Interviewer: How does a binder grip a site that mixes acidic side chains, hydrophobic patches and exposed loop backbone? That is the problem posed by this Knr4/Smi1-like domain-containing protein from Pseudomonadota.

Target sequence: MGENPVNILTNHEYYKVEKIIEQIKPFWTKYDSLSEKDMMLLESNFTHRFPEDMKEFFLWSNGGAGKFHNIYISLWPLDEIKELNDGYLINHYLGEQFMAFGSDGGPICFLLDYRNPEHTRISSVNFGDLDIAEVKQIAISFDVFLELAGNGKIISNNL

Starting minibinder: MEEEIRELLEKMLDVAEEIFDRLEELVKKIPDKRVRKYAYGMALYYYYEIIRDYKRLGGDEEKLEKAKRLGRRAAERRVELMDNN

Predicted structure:
Amino acid sequence: MGENPVNILTNHEYYKVEKIIEQIKPFWTKYDSLSEKDMMLLESNFTHRFPEDMKEFFLWSNGGAGKFHNIYISLWPLDEIKELNDGYLINHYLGEQFMAFGSDGGPICFLLDYRNPEHTRISSVNFGDLDIAEVKQIAISFDVFLELAGNGKIISNNL
Amino acid sequence: MEEEIRELLEKMLDVAEEIFDRLEELVKKIPDKRVRKYAYGMALYYYYEIIRDYKRLGGDEEKLEKAKRLGRRAAERRVELMDNN
């Protein structure tokens, strides 16, 4: 019974990161893995915790890039995320409930969206127009974000 | 090929301060606040992308640190442009 909570109907699908990795590998350029020790050290410098599915992914590929059918996704290595958030003034313009973690290789910034305290969504915003009103929610979780990208469901021109 | 790309990115970083100074002068003349925000913001974004690519291709650490300091200064100028007009 408790071993299969994913079979209970919920508002979102329950994904295993290993399965998502296998699905996206044909598109993915892998970066070096991040050790658990370095993960803990780097995460301690942030006011928000990274989602567990994202951390599991980064233990395999610390950042990376995917040329998917309908979108390019660049994920920044964890050791670059704080500096890039500071440099782009993410929290200055969007406040403290967002953390940028990548881009589409162009004007679209991908965000961890902490506005709902019960779960972290994935959102996007244009780097030239950092305004909460311009933030678009695009996936319920990090692993769903990658699954949707791999299935062609996230389209760069719609963001 | 990677060496040639790294050298080109280095040259782009070397001229960046002049480019940001020129961009600031031109952006100040744009009356539409949202256009000013977009123009400077996108320039800053692409500048940091150059820094990231240069680093990944084995860029010089002193030039990387200089480039990051310029990037921070440019970000502060973007804030001033938004707040002071």

Designer: The minibinder meets it with basic and hydrophobic side chains on its second and third helices. All structures and binding effects here are computed predictions, not measurements.

Interviewer: Mutations always refer to the binder. What does the opening round, K68→W, do?

Designer: Predicted affinity decreases. K68, on helix 3, forms a salt bridge with target E83. Tryptophan cannot supply that charge, and the variant has no reliable pose.

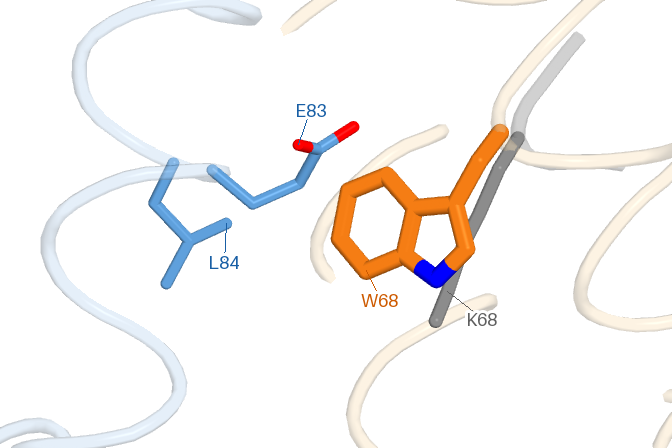
K68→W near target E83 and L84, with the old side chain gray, the new one orange and target residues blue. Only one of the repeated predictions is pictured each time, with dashes for its possible hydrogen bonds; the description keeps to bonds found in a majority of the models.

Interviewer: And K37→R + R52→E, on helix 2?

Designer: The modelled interaction gets much weaker. K37 hydrogen-bonds to the backbone of target L130, while R52 lies against target W76 and L84 and pairs with E80. Glutamate probably repels E80, but the pose is uncertain and neither mutation is isolated.

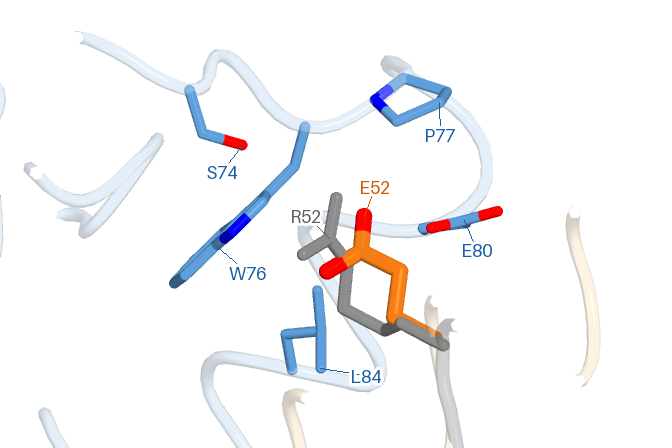
R52→E beside target W76, E80 and L84.

Interviewer: What about Y45→L?

Designer: The design is far less likely to bind, by the model. Y45, on helix 2, nestles against target Y88, G106 and F127, hydrogen-bonding to S103 and the G106 backbone. Leucine is shorter and has no polar tip, which may explain why no convincing complex emerges.

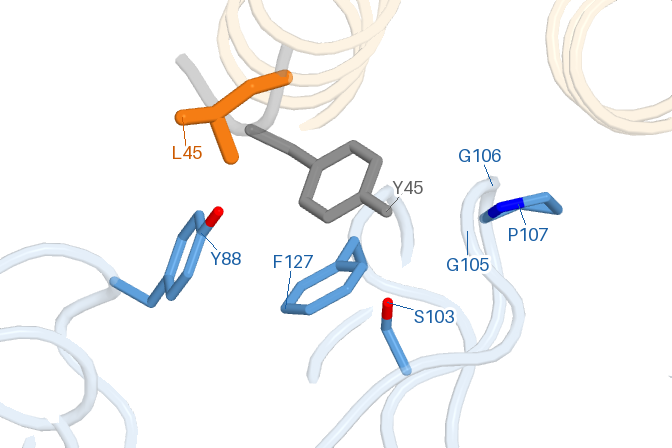
Y45→L among target Y88, S103, G106 and F127.

Interviewer: How does R78→K fare?

Designer: Predicted affinity increases, and this becomes the working design. Arginine only grazes the target from helix 3, whereas lysine settles against target L89 and Y93. Its slimmer end may let the hydrocarbon chain fit that patch better.

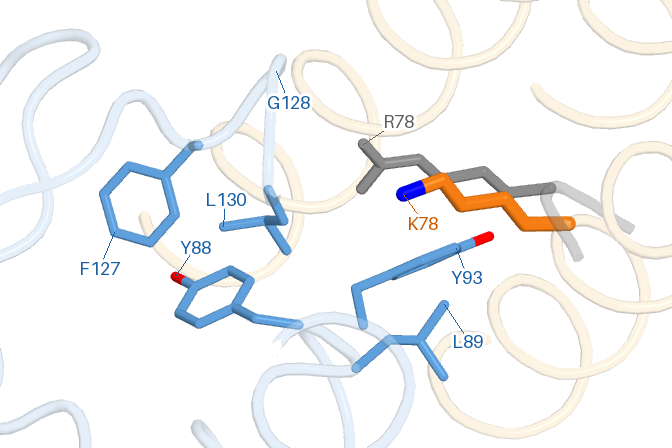
R78→K near target Y88, L89 and Y93.

Interviewer: On that background, E49→L + V79→A?

Designer: The modelled interface deteriorates sharply, leaving no dependable pose. E49 hydrogen-bonds to target Y88, and V79 rests on target L89 and H92. Leucine cannot make that bond and alanine covers less surface, so either could matter.

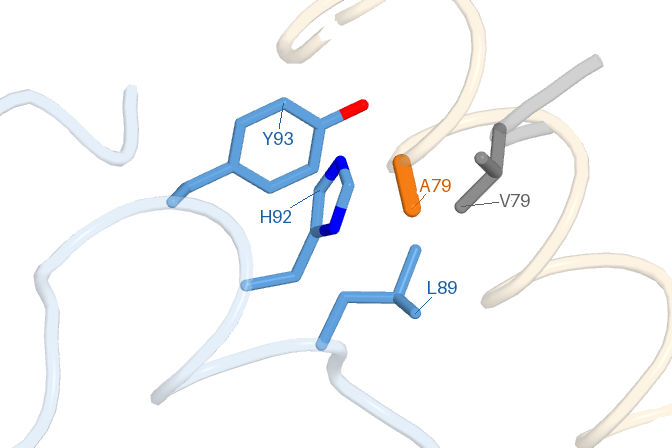
V79→A, laid onto the earlier design's pose, beside target L89, H92 and Y93.

Interviewer: What happens with M82→V?

Designer: The modelled interaction gets much stronger, so the working design keeps it. Methionine, late in helix 3, has no stable target contact, and valine merely brushes target Y93. Elsewhere, K37 gains packing against target L130, R72 replaces K68 in the salt bridge to target E83, and E49 loses its bond to target Y88. The helices may sit differently, but these contacts hardly explain so large a gain.

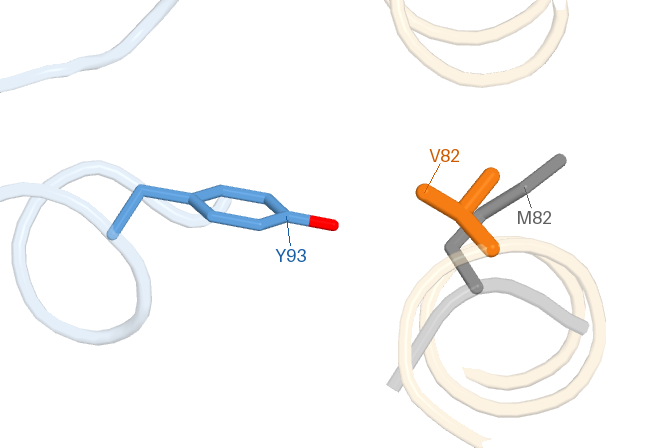
M82→V next to target Y93.

Interviewer: And M42→F + D83→F?

Designer: Predicted affinity decreases greatly, and the binder's placement becomes uncertain. M42, on helix 2, fits against target P107, F127 and G128, while D83, on helix 3, hydrogen-bonds to target H92 and Y93. Phenylalanine offers neither methionine's flexibility nor aspartate's oxygens, and both losses may contribute.

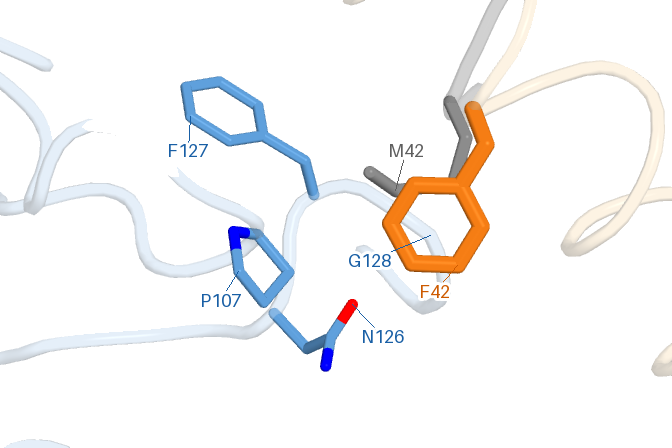
M42→F facing target P107, F127 and G128.

Interviewer: What of R56→K + D83→V?

Designer: Binding becomes much less likely, by the model, with no trustworthy pose. R56, on helix 2, touches and hydrogen-bonds to target Y31. Lysine may not reproduce that, and valine cannot make D83's side-chain bonds.

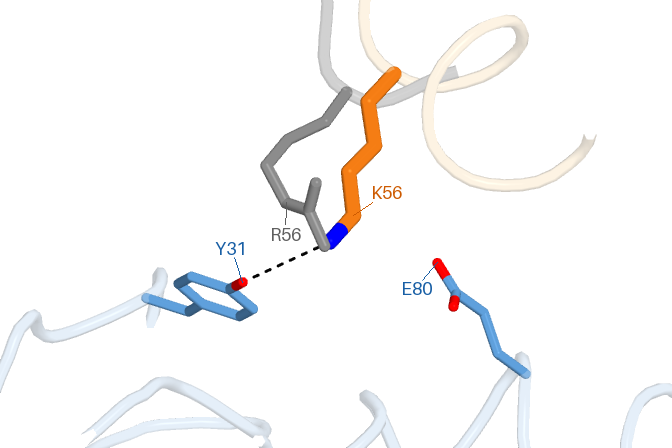
R56→K near target Y31 and E80.

Interviewer: How about M42→F + R56→V?

Designer: The modelled interface deteriorates badly. F42 keeps target G128 but loses P107 and F127, and V56 no longer reaches target Y31. Y45 also loses its bond to target S103. New hydrogen bonds from E49 and R52 to target Y88 and S74, respectively, apparently cannot compensate.

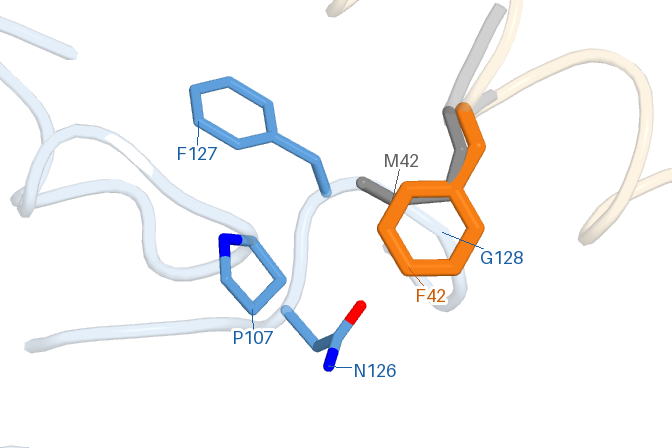
M42→F alongside target P107, N126, F127 and G128.

Interviewer: What does L81→F do?

Designer: It makes the modelled interaction weaker. Neither residue holds a target contact, so the effect seems indirect. Nearby K78 trades packing on target Y93 for a hydrogen bond, D83 loses its bond to target H92, and K37 loses packing on target L130.

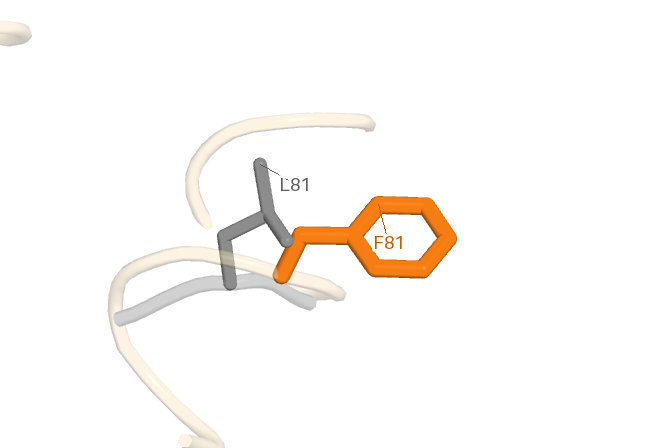
L81→F, with no target residue close enough to draw.

Interviewer: And Y48→F, on helix 2?

Designer: Predicted affinity decreases steeply. Both rings lie against target L84, G87 and Y88, while the salt bridge to target E83 shifts from R72 back to K68. The hydroxyl appears important, though the contacts don't reveal why.

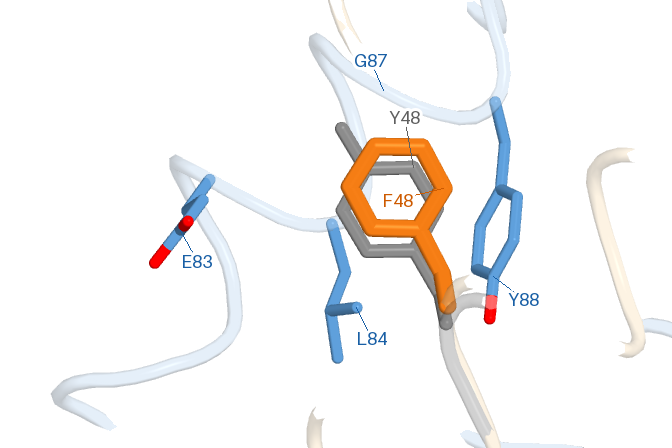
Y48→F beside target E83, L84, G87 and Y88.

Interviewer: What comes of A75→Q + D83→F?

Designer: By the model, this variant is far less likely to bind, and it finds no clear pose. A75, on helix 3, tucks against target L89, where glutamine may be too bulky. D83's bonding group also disappears, so the cause is unresolved.

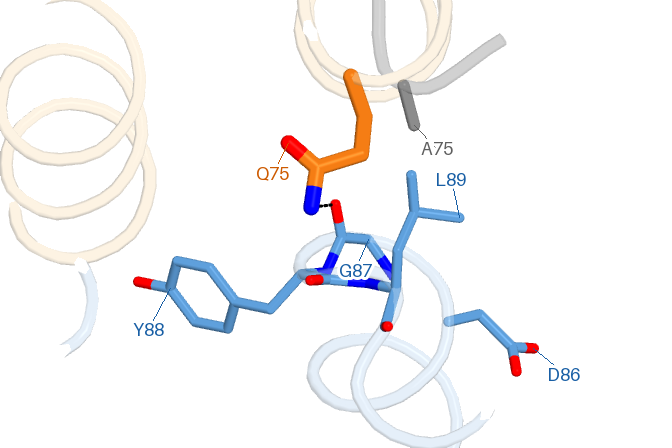
A75→Q near target G87, Y88 and L89.

Interviewer: How does the round with Y45→K + L70→V go?

Designer: The modelled interface improves, and both mutations join the working design. K45 preserves tyrosine's packing on target Y88, G106 and F127. It gives up target S103 but hydrogen-bonds to the backbone of G105 as well as G106, plausibly because its ammonium group suits exposed carbonyls. Position 70 has no lasting target contact either way, but could contribute indirectly.

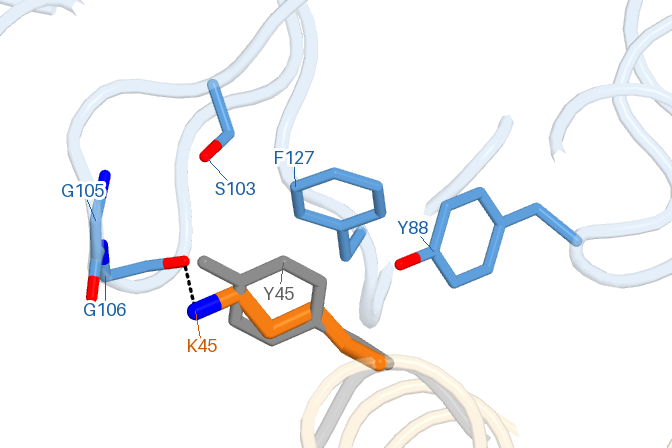
Y45→K among target Y88, S103, G105, G106 and F127.

Interviewer: And K37→I?

Designer: The modelled interaction gets far weaker. K37 lies along target Y93 and L130 and bonds to the L130 backbone. Isoleucine maintains none of this, suggesting that reach and a donor tip matter. K45 also loses packing against target G106.

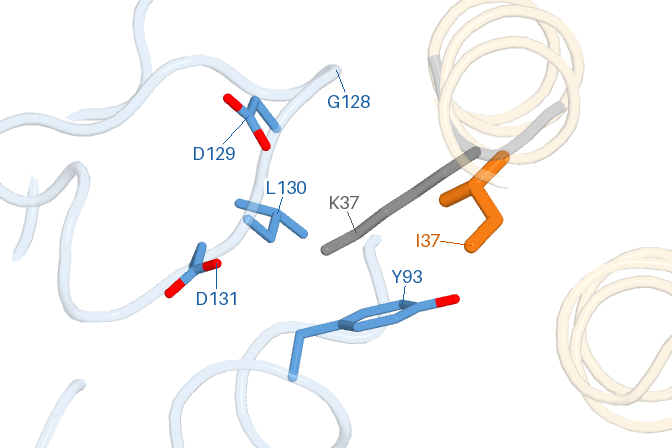
K37→I near target Y93, D129 and L130.

Interviewer: What about V79→I?

Designer: Predicted affinity is essentially unchanged, so valine stays. Both side chains branch next to the backbone and touch target L89 and H92, and the extra carbon seems to add nothing.

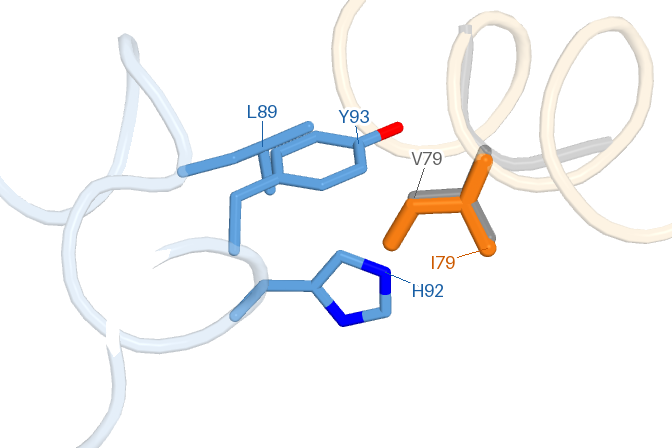
V79→I facing target L89, H92 and Y93.

Interviewer: What follows from K37→D + D83→I?

Designer: A large decrease in predicted affinity, without a credible pose. Aspartate cannot donate lysine's bond to target L130 and may be repelled by target D129 and D131. Isoleucine cannot bond to target H92 and Y93 as D83 does.

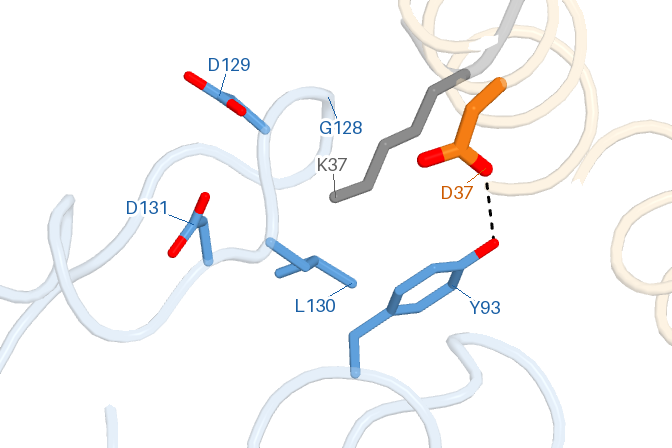
K37→D beside target D129, L130 and D131.

Interviewer: And K45→Y + Y48→L?

Designer: The modelled interface deteriorates severely, and its geometry is uncertain. Tyrosine replaces the lysine that bonds to target G105 and G106, while leucine removes the ring covering target L84, G87 and Y88. Earlier designs accommodate Y45, which points toward Y48→L without isolating it.

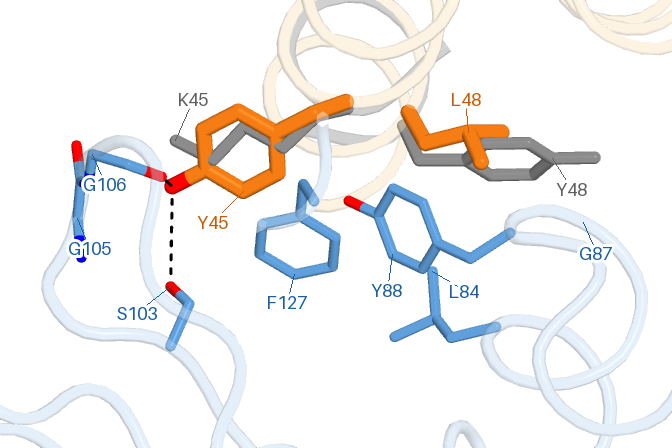
K45→Y + Y48→L among target L84, G87, Y88, G105 and G106.

Interviewer: How does V79→L fare?

Designer: Binding is much less likely, by the model, and no reliable pose remains. Leucine branches farther out than valine or isoleucine, a shape that may fit poorly against target L89 and H92.

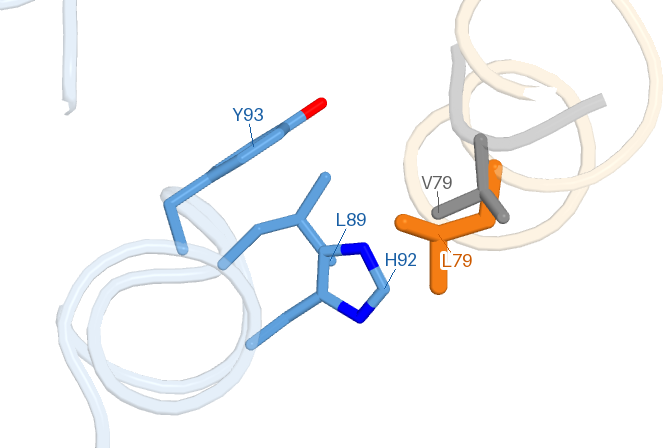
V79→L near target L89, H92 and Y93.

Interviewer: Which design comes out best overall?

Designer: The one carrying Y45→K + L70→V + R78→K + M82→V. Its predicted affinity is far above the start's, and its interface is modelled with confidence.

Final sequence: MEEEIRELLEKMLDVAEEIFDRLEELVKKIPDKRVRKYAYGMALKYYYEIIRDYKRLGGDEEKLEKAKRVGRRAAERKVELVDNN

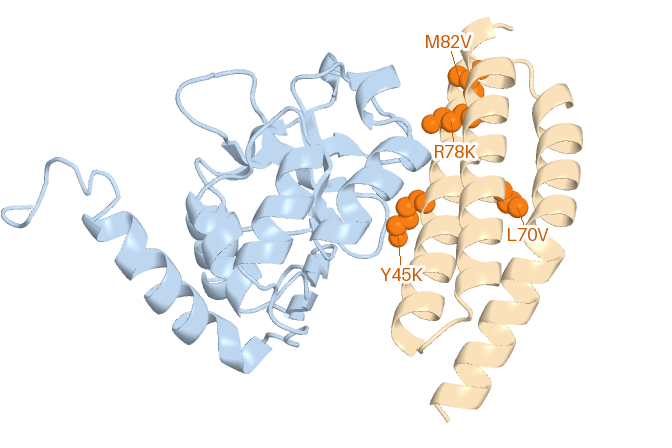
The final complex, with the target pale blue, the binder pale orange and side chains that differ from the start as orange spheres.

Interviewer: So what does this target want from a binder?

Designer: On helix 2, the predictions favor long hydrogen-bond donors at 37 and 45 to reach the target's loop backbone, flexible methionine at 42 and tyrosine at 48. Basic R52 and K55, with R72 on helix 3, meet the target's acidic D79, E80 and E83, while R56 covers target Y31.

On helix 3, they favor small A75, lysine at 78 and valine or isoleucine at 79 around target L89, with valine at 82. D83 bonds to target H92 and Y93 and looks worth keeping, although it never changes alone.

They argue against leucine at 45 or 79, isoleucine at 37, phenylalanine at 48 or 81 and tryptophan at 68. Paired mutations also suggest avoiding a rigid ring at 42 and negative charge at 37 or 52, where the target is already acidic.